# A minibinder against the strand edge of an AsnC family transcriptional regulator

The binder covers an exposed β-strand of an AsnC family transcriptional regulator, together with the face of a neighbouring helix. The strand offers backbone hydrogen bonds, and the surface beside it is largely hydrophobic, with some polar and charged side chains.

Target sequence: MLDDTDRRILRQFQAAPDLPGAELAERAGVTASTLARRLAAMREKGVLRGTRGVIHWPALGYELEVSLRVTLDKTAPRAFDEFIDAARKVPEVIEIQTFLGSIDVRLAVIARDLAHYQQLYRGQILPLPHISDIEALMHVALVRSDETVPL

Starting design, a 93-residue minibinder: GRKRRFSIVIEISGVDEGIKDKTKEVLNFAYNLFLDLIPEKDKKKKKKLKKQYDKAMKKVDKIEPEDLFENDVENKNNTFTLRALTIELEKKQ

Computed backbone of the complex, before any changes:
Amino acid sequence: MLDDTDRRILRQFQAAPDLPGAELAERAGVTASTLARRLAAMREKGVLRGTRGVIHWPALGYELEVSLRVTLDKTAPRAFDEFIDAARKVPEVIEIQTFLGSIDVRLAVIARDLAHYQQLYRGQILPLPHISDIEALMHVALVRSDETVPL
Amino acid sequence: GRKRRFSIVIEISGVDEGIKDKTKEVLNFAYNLFLDLIPEKDKKKKKKLKKQYDKAMKKVDKIEPEDLFENDVENKNNTFTLRALTIELEKKQ
């Protein structure tokens, strides 16, 4: 279980993971050695899984993002596994979420433009196994998601 | 059967002064995407899709900006959702 010191450290780390350790320690109200020990322990326990770069996709020429809400034919016993394994092989699928309800899987799909999306949809999405229903949610204006964890 | 259902939902954020034009562009794209998936010979499905498209376009024309952007407790959302197009296709072998 995380204590209050661990939570203070994680708040600063999540907000500015690139700061030097001494500066992170100062902001968290701990010594540099305490910071290093606590972070190492959290990494060993799997609490801190790592750091990732977050890329603004439009700057790379990806001007379209579509949310696909997929319902699978669950009469096949491995429908989820087979669908997810196939979807993971599509590079333009940047996020896969699973659900227990009327929607089984949500895919986040990026494309350069409408022509690329049409090619992708027809050639890579429609052939995915076990699809019963796809609902494409297309946004006219995007709202960015916040990936921070409440601490 | 062997049918799969495909639908397009358009979510519209109502602060952009060009919002209707952008929405019509997306709707037209979605129409052409679905039209391309319908077999050439299936004129009934193509006609049905066209009727859905025309109906959706009329709904977009009727969106009033002030209806989306009034600031009170009940209208904090500036999002409009349109279930625009739905088709059913046979699975290909």

All structures and binding outcomes here come from computation, not from experimental measurement.

In the starting model, the binder's first strand, from R4 to E11, runs alongside target residues I131 to V140. Its first helix lies across target L114, Y117, Q118, Y121 and R122, and also reaches L126, M138 and V140. Each trial makes one swap in the working design, meaning the best design so far, and is compared with it.

## The helix face

Trial 1 makes the swap D36E, and the modelled interface stays about the same. In the binder's first helix, D36 forms a hydrogen bond with target Q118, and both a salt bridge and a backbone hydrogen bond with target R122. The longer glutamate keeps only the Q118 bond, and binder L37 loses touch with target Y121. These links to R122 therefore seem dispensable, though the working design keeps D36.

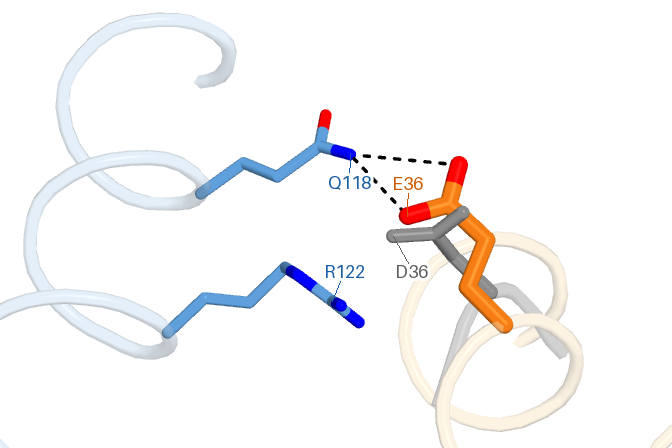
D36E beside target Q118 and R122, with the old side chain in gray, the new one in orange and target residues in blue. These views use one predicted model apiece and draw its polar contacts as dashes; the text follows the consensus of the predictions, so the two can differ.

With L37F in trial 2, the modelled interface deteriorates. Binder L37 rests against target Y121, R122 and L126, and phenylalanine meets the same residues, so the contacts alone do not explain the result. A bulky, flat ring may fit this site less comfortably than a branched aliphatic chain. L37 stays.

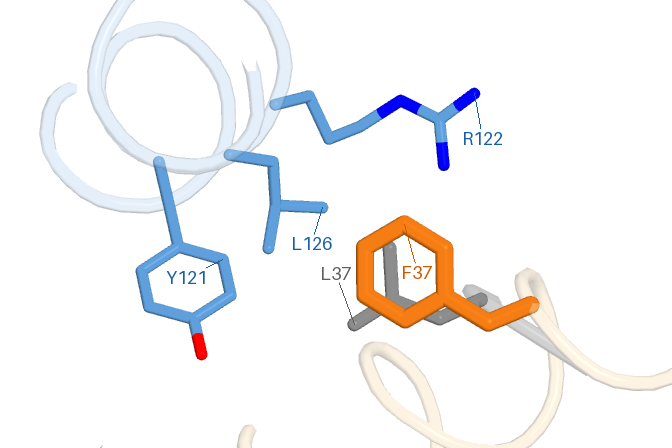
L37F with target Y121, R122 and L126.

Trial 3 introduces F29A, and the modelled interface improves. The ring of binder F29 lies against target L114, Y117 and M138. Alanine retains only L114 from that set but adds a backbone hydrogen bond with target Q118. Elsewhere, binder I8 gains contact with target A136, while binder L37 loses target Y121. Removing the ring plausibly lets the helix and strand settle better against the target. F29A enters the working design.

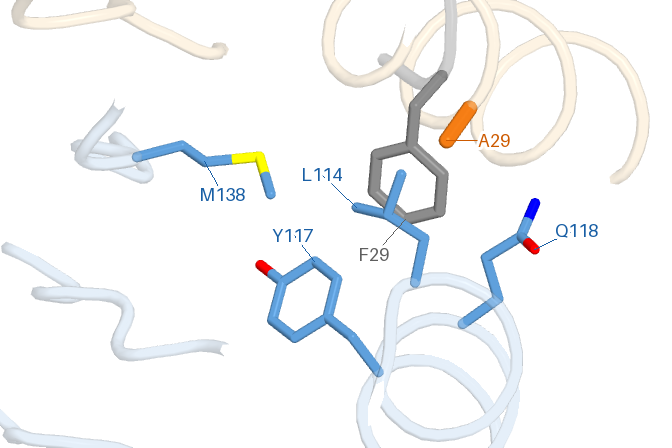
F29A with target L114, Y117, Q118 and M138.

## Around the ends of the paired strand

I19M, in trial 4, leaves the modelled interface essentially unchanged. Binder I19, early in the first helix, leans on target V140, which methionine only grazes. Binder L33 also loses its contact with target Q118. Neither loss appears to cost much, and the swap is not kept.

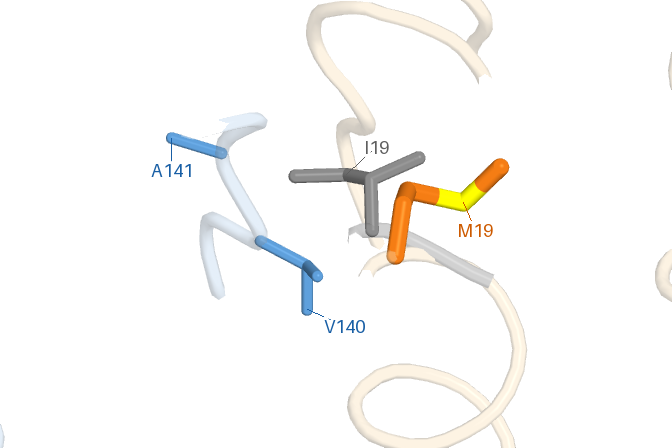
I19M with target V140 and A141.

In trial 5, R4M makes the modelled interface deteriorate sharply. At the start of the binder's first strand, R4 lies along target I131 and hydrogen bonds to the backbone of target L126. Methionine preserves the I131 contact but has no side-chain donor for that bond, which probably anchors this end of the strand. The binder also loses the contact from I8 to target A136 and a salt bridge from K91 to target D73, although its S7 gains contact with target E135. R4 stays.

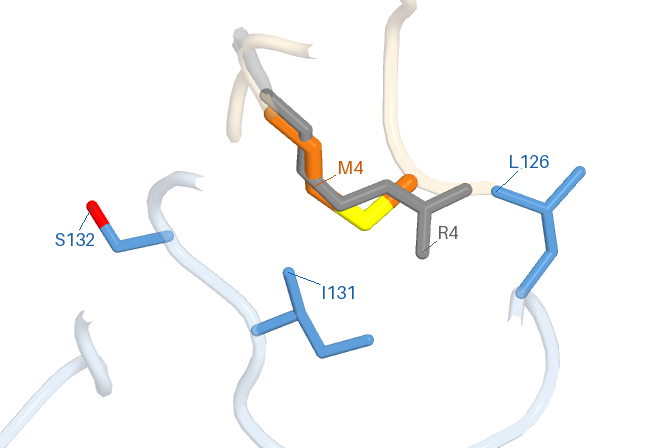
R4M with target L126, I131 and S132.

Trial 6 tests K76Y, and the modelled interface holds steady. The position lies in a binder loop, where neither lysine nor tyrosine makes lasting contact with the target. That likely explains why trading a charge for a ring matters so little. The working design keeps K76.

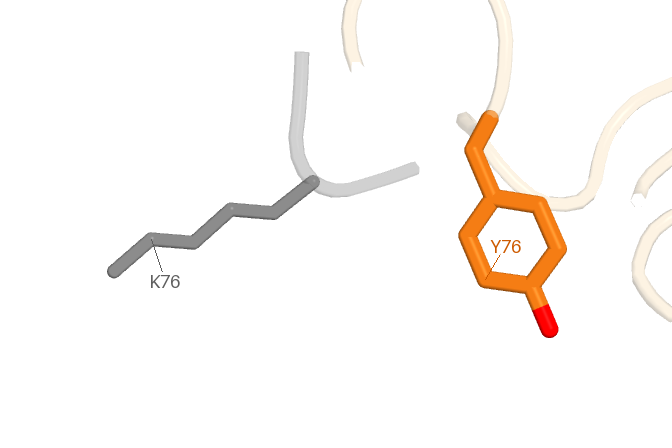
K76Y, with the old binder laid onto the new pose and no target residue close enough to draw.

With E11L in trial 7, the modelled interface improves. Binder E11 pairs through its backbone with target M138 and V140, touches target L137 and hydrogen bonds to target H139. Leucine keeps the backbone pairing, gives up L137 and rests against H139 without a hydrogen bond. A nonpolar neighbour may suit the histidine ring better than a carboxylate, which is costly to pull out of water. E11L is carried forward with F29A.

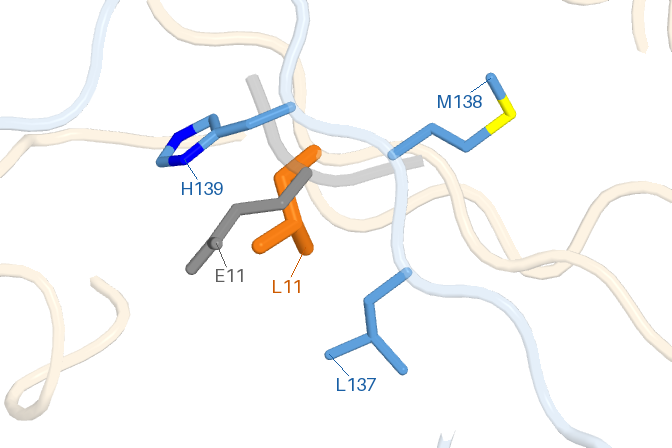
E11L with target L137, M138 and H139.

Trial 8 tries R4Y, and the modelled interface deteriorates badly. Arginine supplies the bond to the target L126 backbone and the contact with target I131. With tyrosine, the binder cannot be placed reliably, so there are no new contacts to interpret. Taken with R4M, this suggests that size alone cannot replace arginine's reach and hydrogen bonding. The swap is dropped.

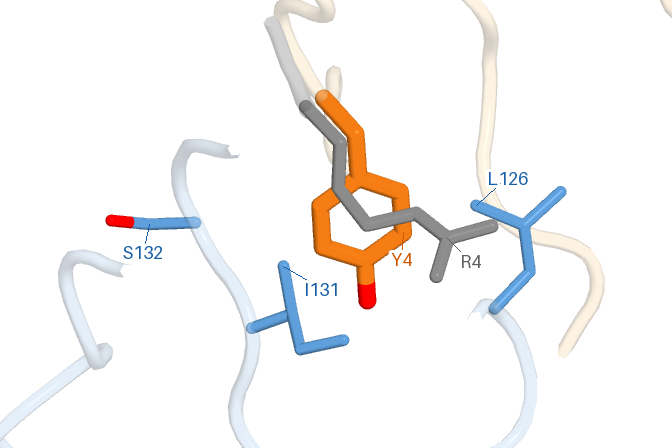
R4Y with target L126, I131 and S132.

## The hydrophobic surface between strand and helix

L37A, in trial 9, causes a large deterioration of the modelled interface. Binder L37 contacts target R122 and L126 in the working design, whereas the alanine variant has no dependable predicted position on the target. A methyl group is probably too small to fill the site. Since phenylalanine also fares worse, the position appears to favor a side chain of about leucine's size, and L37 remains.

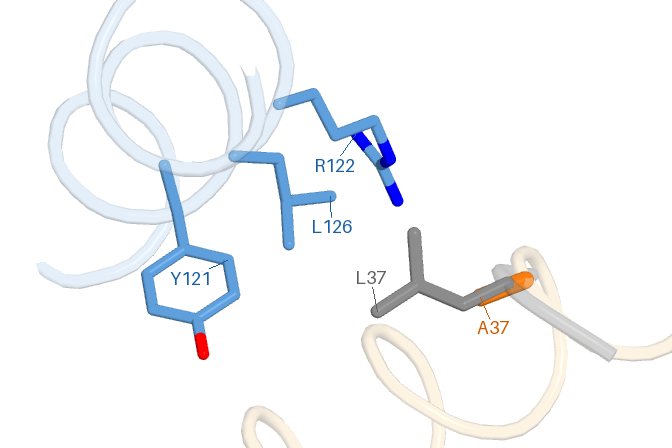
L37A with target Y121, R122 and L126.

Trial 10 makes the swap I8V, which improves the modelled interface. In the middle of the binder's first strand, isoleucine and valine both sit against target M138. The only added contact is elsewhere, between binder loop residue N77 and target V143. Valine keeps the β-branching that suits a strand, and its smaller size may let the binder seat differently, but the local contacts do not show why it helps. I8V joins the working design.

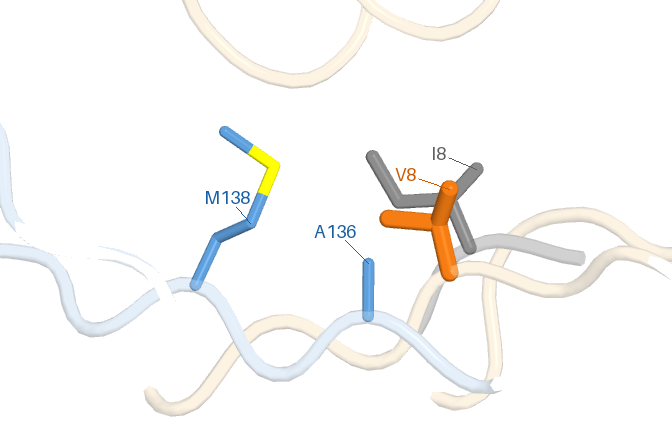
I8V with target A136 and M138.

After L33M in trial 11, the modelled interface deteriorates. Binder L33 faces target Q118, Y121 and R122 from the first helix. Methionine exchanges R122 for target Y117, and binder N77 loses target V143. The more flexible, unbranched chain may hold the two helices together less snugly. L33 is retained.

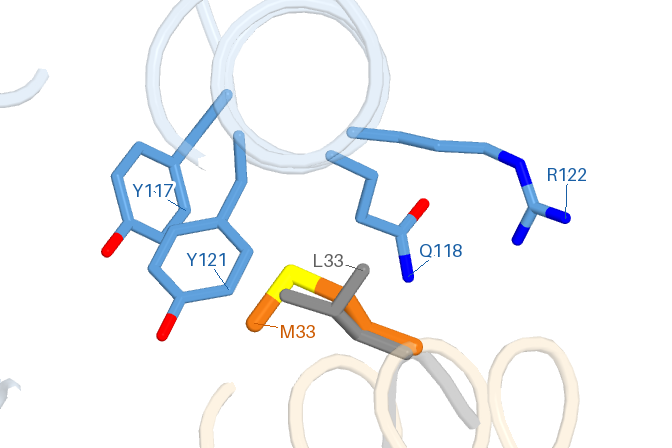
L33M with target Y117, Q118, Y121 and R122.

Trial 12 introduces F34L, and the modelled interface deteriorates. Binder F34 only brushes target Y121, and leucine has no persistent target contact. Further away, binder S7 gains contact with target E135, but binder R4 loses its bond to the target L126 backbone. The ring may act indirectly, supporting the part of the binder that positions R4. F34 stays.

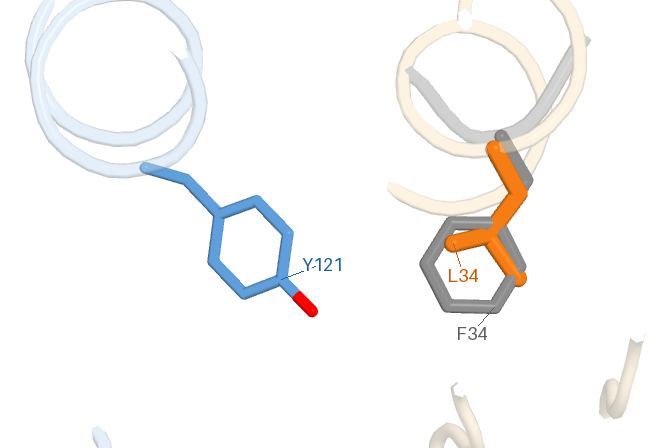
F34L with target Y121.

## Along the strand and its flanks

Trial 13 repeats I19M in the current working design, with no appreciable change in the modelled interface. Binder I19 now sits against target A141, while methionine again makes only glancing contact with target V140. The position seems tolerant in this background too, and isoleucine is kept.

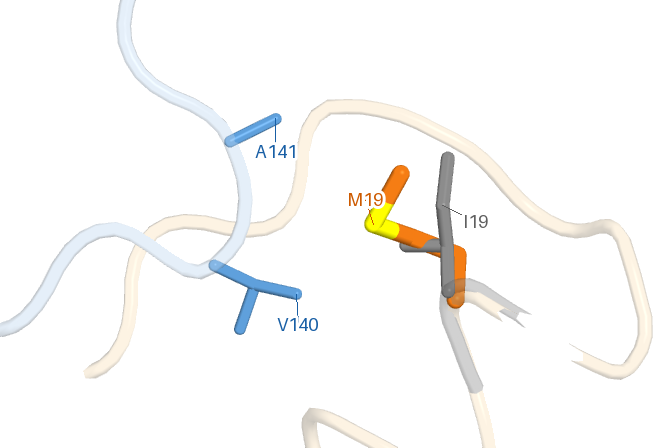
I19M with target V140 and A141.

With R83N in trial 14, the modelled interface is much as before. R83, on the binder's second strand, forms a salt bridge with target E135. The short, neutral asparagine makes no consistent contact. Charge pairs exposed to water often contribute little net stability, which may be the case here. The working design keeps R83.

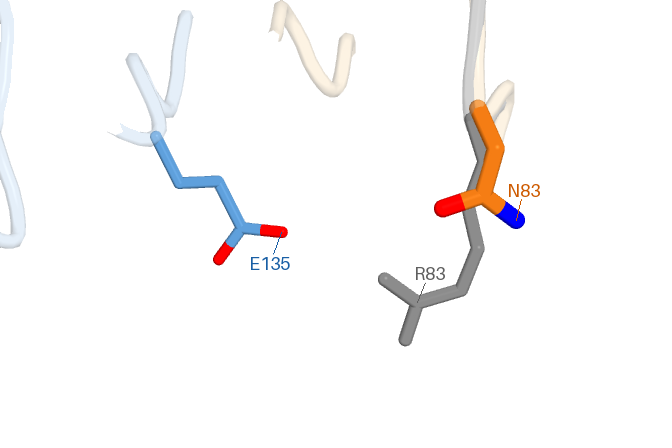
R83N with target E135.

In trial 15, R5L makes the modelled interface deteriorate. Binder R5 pairs through its backbone with target S132 and I134 and lies against target D133. Leucine keeps all of this and even adds a backbone hydrogen bond with D133. However, binder R4 loses its bond to target L126, and binder N77 loses target V143. A positive side chain beside the acidic D133 may help hold this end of the strand in place. R5 remains.

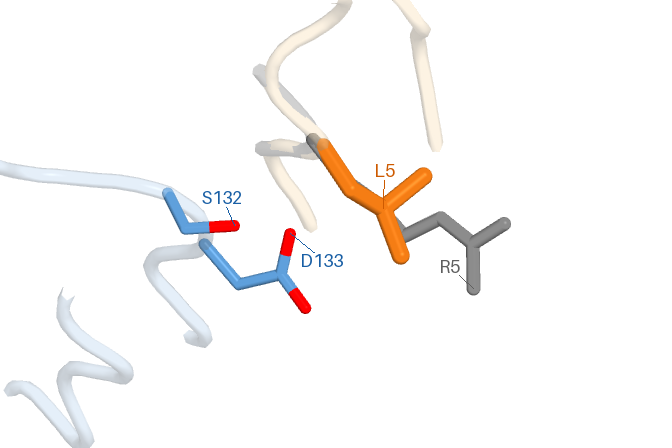
R5L with target S132 and D133.

Trial 16 tests I19N, and the modelled interface is about level with that of the working design. Asparagine contacts target V140, where isoleucine meets target A141. Binder L11 loses target H139 and binder N77 loses target V143, which cautions against explaining earlier outcomes by either contact alone. Position 19 evidently accepts a polar residue, but the swap is not adopted.

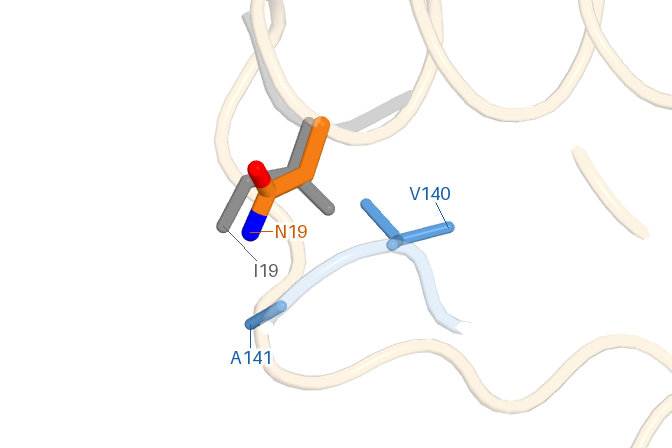
I19N with target V140 and A141.

I10V, in trial 17, makes little difference to the modelled interface. Although the position belongs to the binder's paired strand, both isoleucine and valine merely skim target M138 and V140. Removing a carbon here presumably changes little that the target touches. I10 stays.

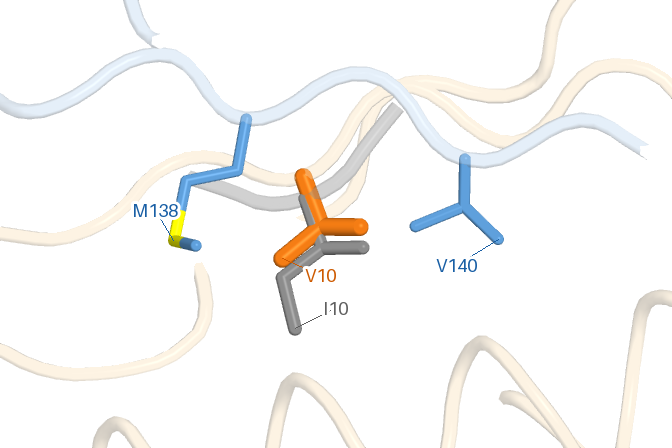
I10V with target M138 and V140.

## The whole interface

The best design overall carries I8V/E11L/F29A. Its modelled interface is greatly improved over the start and is predicted with confidence.

Final sequence: GRKRRFSVVILISGVDEGIKDKTKEVLNAAYNLFLDLIPEKDKKKKKKLKKQYDKAMKKVDKIEPEDLFENDVENKNNTFTLRALTIELEKKQ

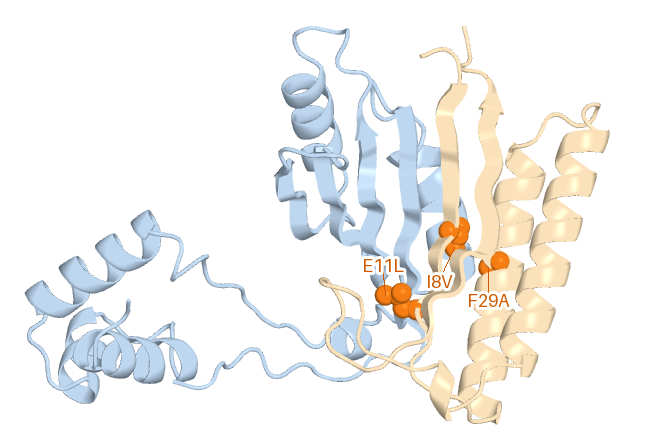
The whole final complex, with the target in pale blue, the binder in pale orange and the I8V/E11L/F29A side chains as orange spheres.

The predictions favor a binder that pairs a strand with target S132 to V140, through the backbones of binder positions 5, 7, 9 and 11. At one end they favor arginine at binder position 4, bonded to the target L126 backbone, with another arginine at position 5. Every swap seen to break the R4 bond worsens the modelled interface. Further along the binder strand, valine is preferred to isoleucine at position 8, against target M138, and leucine to glutamate at position 11, beside target H139.

On the binder helix, the predictions favor alanine over phenylalanine at position 29, next to target L114. They also favor leucines at 33 and 37, which together cover target Q118, Y121, R122 and L126, and phenylalanine at 34 despite its faint contact. Binder positions 10, 19, 36, 76 and 83 tolerate the swaps tried, even where a salt bridge is lost. For predicted binding, the changes to avoid in the binder are replacing R4 or R5, putting methionine at 33 or leucine at 34, and making position 37 aromatic or, especially, small.